Substitutions in a minibinder designed against ribosomal protein uS5

The target is small ribosomal subunit protein uS5 from Tremblaya princeps.

Target sequence: MTASTAHGTAARPCHDRLIMLRRVSKVVRGGRVLGFSAHVVTGDGNGSVGLGKGRGKDFSTALQKAGCDARKNMVLARSGKGPLAHESRGRHGATTVVLLPARAGRGIVAGNHVRSVLAAAGITDAVAKRHGSSNPMNVARAAIDGLRRQHQRGEV

Starting binder sequence: ETWQEAFRRMLREGEGYPGLKEAERLFNAWYMSQPFDEDGDEDPNEVVARILREFLAAYLAKMAAQ

Predicted starting complex, target first:
């Protein structure tokens, strides 16, 4: 089975990681309907990541919708390879994420949301600090912004 | 084991019982009843994997007893 091509080329397999999965209720005629709200990050492990969200009455439906949405939103967040080259700061809304290089073998030392983004992008060693709002989507977007700032002139 | 692998295993191992749709309905109810903090510091990927693993163990034990 091949993945759907959102970019006009054959897509590499992507792996979804949860940023948030919440139990939700919706008031409808006759009472409440329980369901799930999912936020995911997907990535190809090679610098491209996407963020998505979805809702559904079933566990699988919410995750499927969120994954589909994430694949539609994929962008090349980091074009370089190897360790992070330098400190960078990403921002989205009231959230700032600071990315710092780390020695090989250190792993990702970061909060859950930032770690999921970095892992999806294929980063294996980094330290990250979050400042400001802890909104999961803003944190994830700030992390992506920080990775794009590793995107320097002269690297391809 | 990632939660995606555990979920696929749940669906595969439930195939010989009341059906995959019923297994998912039971899992949804199980998840709704779990006492965990969605706003906590735990990695949601690990939380979901744990809950799914615990459900699968309980589900298979129940099916074997029937």
């Amino acid at each position: 089975m091949t993945a759907s091509t959102a970019h006009g080329t054959a897509a590499r397999p992507c792996h979804d990681r949860l940023i948030m999965l919440r139990r939700v209720s919706k008031v409808v005629r006759g009472g409440r309907v329980l369901g799930f709200s999912a936020h995911v990050v997907t990535g190809d492990g090679n610098g491209s990541v996407g963020l998505g969200k979805g809702r559904g009455k079933d566990f699988s439906t919410a995750l499927q919708k969120a994954g589909c949405d994430a694949r539609k939103n994929m962008v090349l967040a980091r074009s370089g390879k190897g360790p992070l080259a330098h400190e960078s700061r990403g921002r989205h809304g009231a959230t700032t994420v600071v990315l710092l290089p780390a020695r090989a073998g250190r792993g990702i030392v970061a909060g859950n949301h930032v770690r999921s983004v970095l892992a999806a992008a294929g980063i294996t060693d980094a330290v990250a600090k979050r400042h400001g709002s802890s909104n999961p989507m803003n944190v994830a977007r700030a992390a992506i912004d920080g990775l794009r700032r590793q995107h320097q002139r002269g690297e391809v | 084991e990632t939660w995606q692998e555990a979920f696929r295993r749940m669906l595969r191992e439930g195939e010989g019982y009341p059906g995959l749709k019923e297994a998912e309905r039971l899992f949804n109810a199980w998840y709704m009843s779990q006492p965990f903090d969605e706003d906590g510091d735990e990695d949601p990927n690990e939380v979901v994997a744990r809950i799914l693993r615990e459900f699968l163990a309980a589900y298979l034990a129940k099916m074997a007893a029937q």

All structures and effects on binding described here are computational predictions, not experimental measurements.

1. The first mutant changes binder Asn28 to Leu in helix 2. The asparagine rests against target Phe36 and hydrogen bonds to Asp58 and the backbone of Phe59. The calculation strongly disfavors the substitution. No reliable bound pose emerges, plausibly because leucine cannot supply the hydrogen bonds that position this helix.

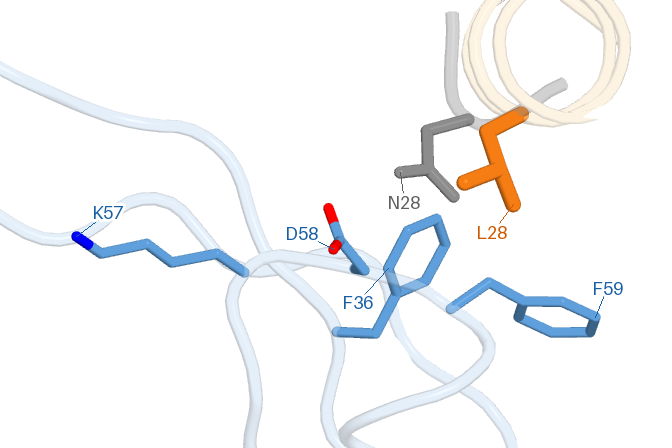
Binder Asn28 to Leu, with the old side chain in gray, the new one in orange, and target Phe36, Lys57, Asp58 and Phe59 in blue. The close-ups each come from a single predicted structure, whose polar contacts are dashed; the discussion ignores those that don't recur across predictions.

2. Binder Asp39 to Arg is combined with Val48 to Leu. Asp39, in a loop, forms a salt bridge with target Arg22, while Val48, in helix 3, touches target Leu18 and Phe59. The pair is strongly disfavored, and the complex cannot be modelled with confidence. Repulsion between the arginines or crowding by the larger leucine could be responsible.

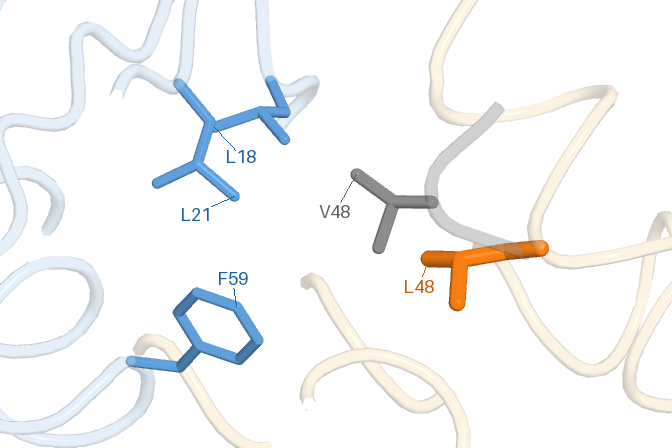
Binder Val48 to Leu, with target Leu18, Leu21 and Phe59.

3. Binder Phe36 to Glu alters a loop residue that lies against target Arg23 and also hydrogen bonds to it through the binder backbone. This mutant is disfavored, and its placement is uncertain. Although glutamate could in principle pair with arginine, nonpolar contact along the arginine side chain may matter more here.

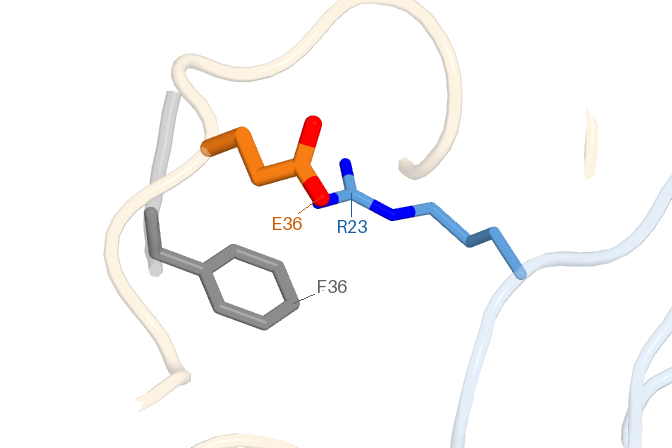
Binder Phe36 to Glu, overlaid on the parent pose beside target Arg23.

4. In binder helix 2, Glu24 to Lys replaces a residue that hydrogen bonds to both the side chain and the backbone of target Ser60. The calculation favors the mutant, which becomes the parent sequence. Lys24 has no persistent partner, so direct contacts do not explain the gain, though removing a negative charge near target Asp58 may help.

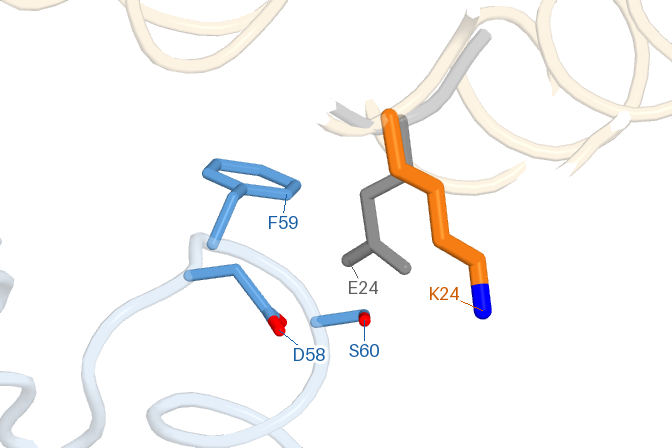
Binder Glu24 to Lys, with target Asp58, Phe59 and Ser60.

5. Two binder rings are replaced together, by Phe27 to Thr and Phe36 to Leu. The first meets target Phe59 from helix 2, and the second meets target Arg23. The result is strongly disfavored, with no dependable pose. Lost aromatic packing against Phe59 is a reasonable suspect, but the two effects cannot be separated.

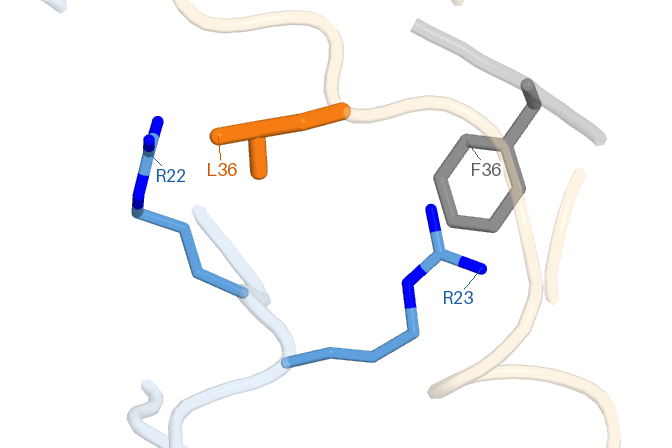
Binder Phe36 to Leu, overlaid on the parent pose with target Arg22 and Arg23.

6. Binder Phe7 to Tyr adds a hydroxyl to a helix 1 ring that contacts target Phe59 and Ser60. This substitution is favored and joins Lys24 in the parent sequence. Tyr7 touches the same two residues. Its hydroxyl may suit a partly exposed site, but no new hydrogen bond to the target accounts for the improvement.

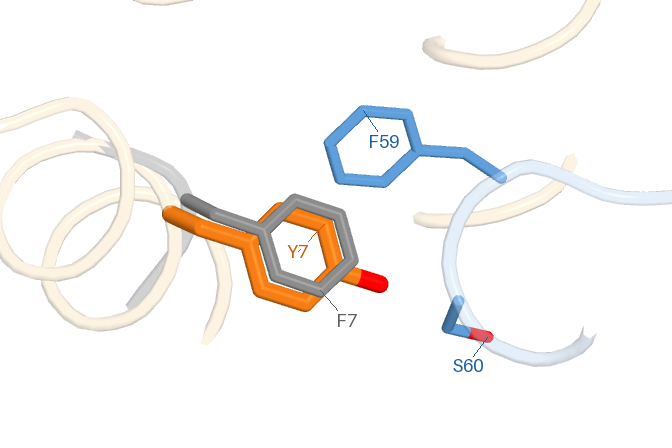
Binder Phe7 to Tyr, with target Phe59 and Ser60.

7. Binder Asp43 to Leu changes the loop residue just before helix 3, which in the parent sequence sits against target Asn112. The mutant is strongly disfavored and cannot be placed reliably. A hydrophobic side chain probably fits poorly near target Asn112 and Arg115, the latter being the salt bridge partner of Asp43 in the starting design.

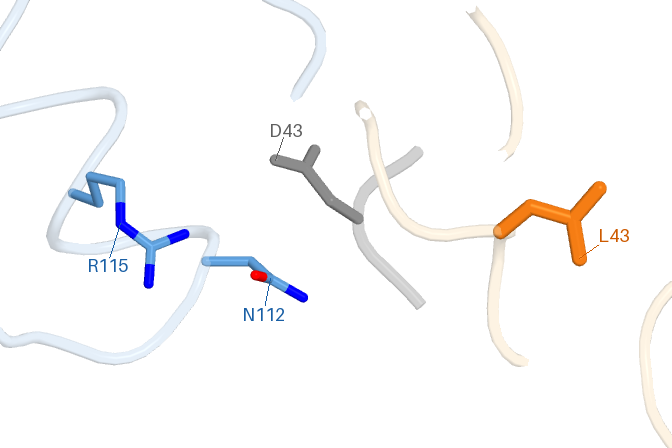
Binder Asp43 to Leu, overlaid on the parent pose with target Asn112 and Arg115.

8. At the same binder position, Asp43 to Tyr exchanges the carboxylate beside target Asn112 for a ring bearing a hydroxyl. The calculation strongly disfavors this too, again leaving the pose unresolved. Hydrogen bonding capacity alone seems insufficient. The charge of aspartate, its small size or its ability to cap the start of a helix may be what matters.

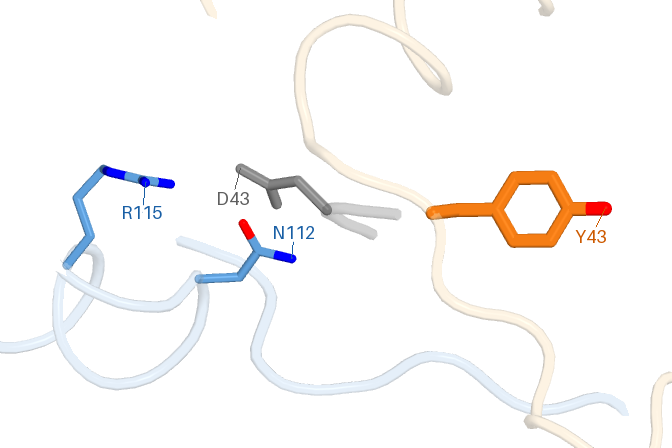
Binder Asp43 to Tyr, superimposed on the parent pose near target Asn112 and Arg115.

9. Binder Met32 to Leu alters a helix 2 residue that spans target Arg23, Leu34, Gly35 and Phe36, with its backbone hydrogen bonded to Arg23. The substitution is disfavored. Leucine preserves most of these interactions but misses Gly35, and binder Tyr31 loses its backbone hydrogen bond to Arg23. The longer, unbranched methionine appears to follow this surface more closely.

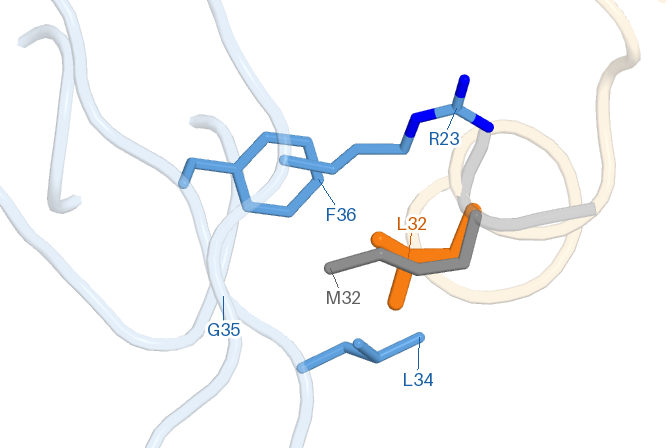
Binder Met32 to Leu, with target Arg23, Leu34, Gly35 and Phe36.

10. This mutant pairs binder Asn28 to Asp with Phe36 to Ile. Asn28 touches target Phe36 and Asp58 and hydrogen bonds to the Phe59 backbone, while binder Phe36 lies along target Arg23. The calculation favors the pair, and both enter the parent sequence. Asp28 keeps the hydrogen bond and the contact with target Phe36, despite bringing a like charge near Asp58. Ile36 retains both the packing and the backbone hydrogen bond with Arg23. These contacts offer no clear reason for the gain, and neither substitution can be credited alone.

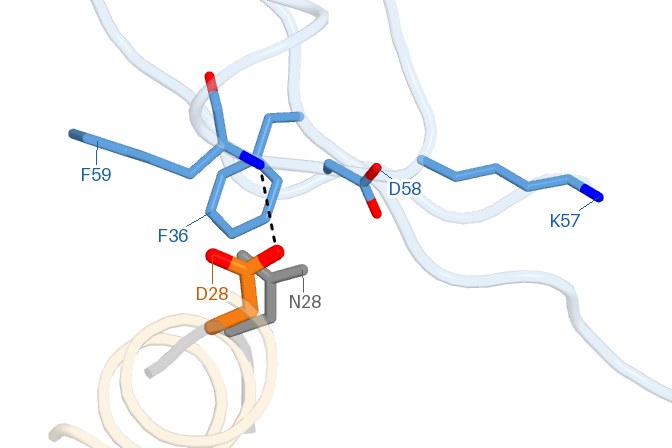
Binder Asn28 to Asp, with target Phe36, Lys57, Asp58 and Phe59.

11. Binder Arg12 to Lys affects a helix 1 position with no lasting target contact. The calculation is essentially indifferent, and the parent sequence keeps arginine. Lysine likewise stays clear of the target and carries the same charge, which probably explains the neutral result.

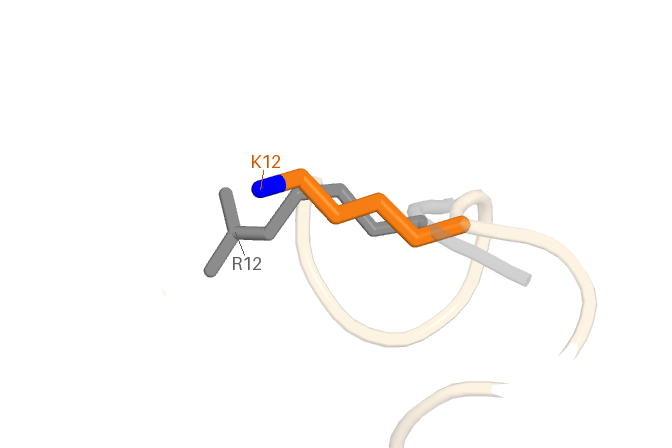
Binder Arg12 to Lys, with no target residue near enough to be drawn.

12. Binder Phe27 to Ile replaces the helix 2 ring that meets target Phe59, this time as a single substitution. It is strongly disfavored, and no convincing bound arrangement is found. Since isoleucine is also hydrophobic, the reach and flat face of phenylalanine are the likely requirements.

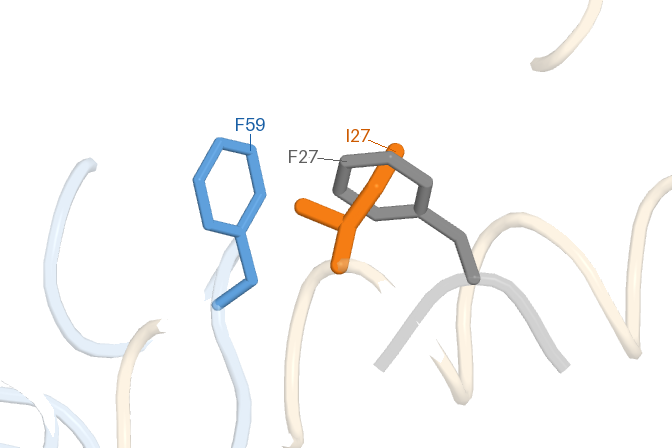
Binder Phe27 to Ile, overlaid on the parent pose beside target Phe59.

13. Binder Tyr7 to Ile puts a branched aliphatic side chain where the ring contacts target Phe59 and Ser60. The calculation disfavors it by a wide margin. Ile7 only grazes Phe59, and although binder Tyr31 now reaches that residue, this apparently cannot replace the packing from helix 1.

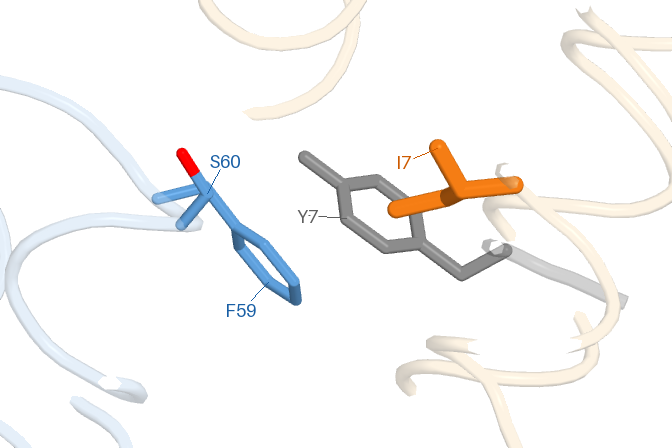
Binder Tyr7 to Ile, with target Phe59 and Ser60.

14. Binder Tyr7 to Ser places a small hydroxyl side chain at the same site beside target Phe59 and Ser60. This mutant is also strongly disfavored. Ser7 makes no stable target contact, binder Trp3 loses Phe59, and binder Tyr31 loses its backbone hydrogen bond to target Arg23. Taken together, the position 7 variants suggest that a hydroxyl helps only when the ring is retained.

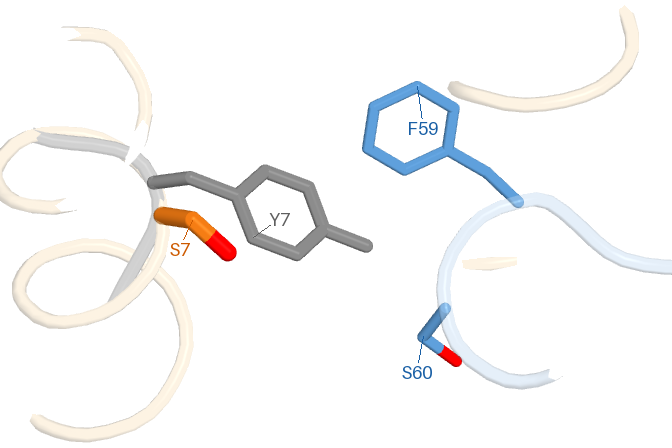
Binder Tyr7 to Ser, with target Phe59 and Ser60.

15. Binder Asp28 to Asn, a reversion, accompanies Val48 to Met. Asp28 touches target Phe36 and bonds to the Phe59 backbone near Asp58, while Val48 contacts target Leu18 and Phe59. The combination is strongly disfavored. Asn28 keeps those interactions and rests against Asp58 without charge repulsion, whereas Met48 retains Phe59 but loses Leu18. A poorer fit at position 48 is plausible, although the reversion may also contribute.

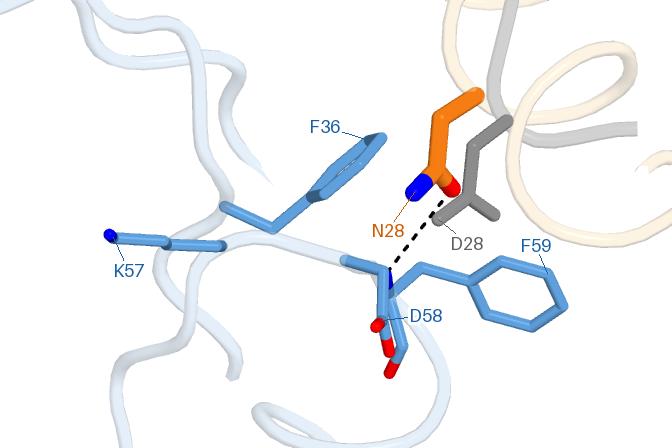
Binder Asp28 to Asn, with target Phe36, Lys57, Asp58 and Phe59.

16. In the binder loop, Ile36 to Gln and Asp43 to Ser replace residues that touch target Arg23 and Asn112, respectively. The calculation strongly disfavors the mutant and yields no trustworthy pose. Losing either a nonpolar side chain at 36 or the carboxylate at 43 could be costly, as the earlier single substitutions suggest.

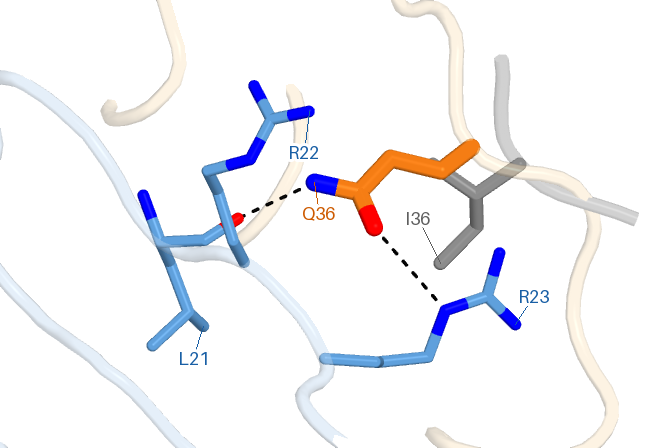
Binder Ile36 to Gln, with target Leu21, Arg22 and Arg23.

17. Binder Tyr31 to Trp enlarges a helix 2 residue that lies against target Leu21, Arg23 and Phe36 and bonds to Arg23 through its backbone. The substitution is disfavored. Trp31 touches the same residues, but the hydrogen bond disappears, as does the packing of binder Ile36 against Arg23. The bulkier ring may displace this arginine from its partners.

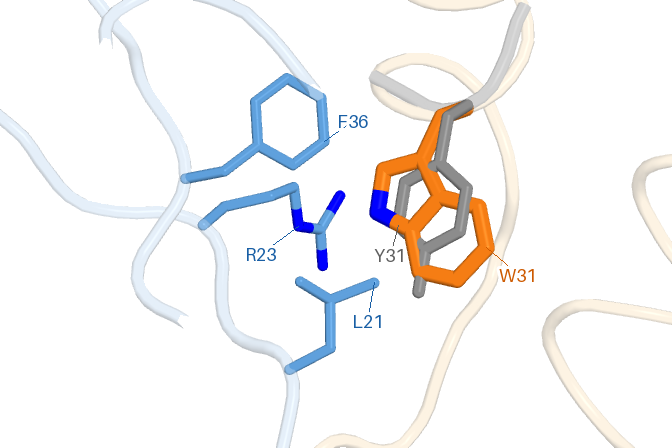
Binder Tyr31 to Trp, with target Leu21, Arg23 and Phe36.

18. Binder Gly14 to Leu adds a side chain at a helix 1 position that has no regular contact with the target. The mutant is favored by the calculation and becomes the parent sequence. Leu14 makes no such contact either, so the benefit is presumably indirect. Leucine has a much higher helix propensity than glycine and may stabilize the binder's fold.

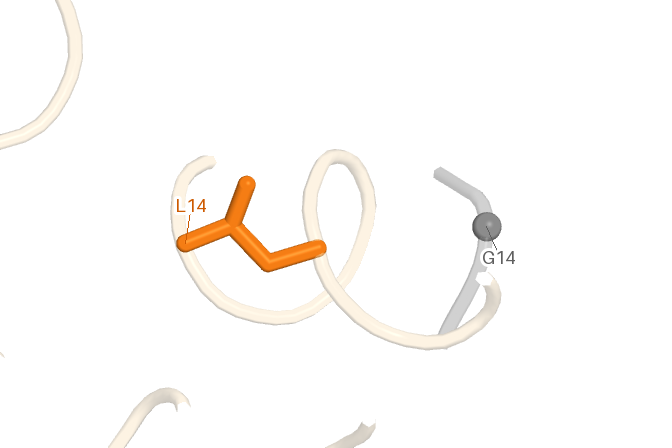
Binder Gly14 to Leu, with the previous binder overlaid on the new pose and no target residue near enough to be drawn.

The best design carries Phe7 to Tyr, Gly14 to Leu, Glu24 to Lys, Asn28 to Asp and Phe36 to Ile. It is strongly favored over the starting design, and its interface is predicted with confidence.

Final binder sequence: ETWQEAYRRMLRELEGYPGLKEAKRLFDAWYMSQPIDEDGDEDPNEVVARILREFLAAYLAKMAAQ

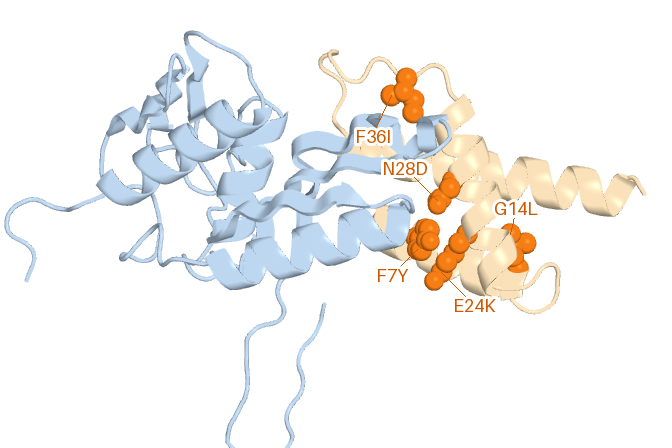
The final complex, with the target in pale blue, the binder in pale orange and side chains that differ from the start as orange spheres.

The predictions favor a binder that surrounds target Phe59 and neighboring Leu18 with closely fitted nonpolar groups, supplied here by Trp3, Tyr7, Phe27 and Val48. Binder positions 7 and 27 prefer aromatic rings, and isoleucine serves at neither. Valine is the safest choice at 48, although larger residues appear only in double mutants. At binder position 28, the preference is for a short polar side chain that can hydrogen bond to the target Phe59 backbone.

A second center is target Arg23, held by backbone hydrogen bonds from binder residues 31, 32, 34 and 36 and a salt bridge from Glu38. Here the predictions favor tyrosine over tryptophan at 31, methionine over leucine at 32, and a nonpolar residue such as isoleucine or phenylalanine at 36. Further along the loop, binder Asp39 pairs with target Arg22, and binder Asp43, beside target Asn112, tolerates neither leucine nor tyrosine. The calculations thus argue against removing the rings around Phe59, disturbing the partners of Arg23 or replacing these loop aspartates, while leaving room for gains at binder positions without direct contacts, as with Leu14 and Lys24.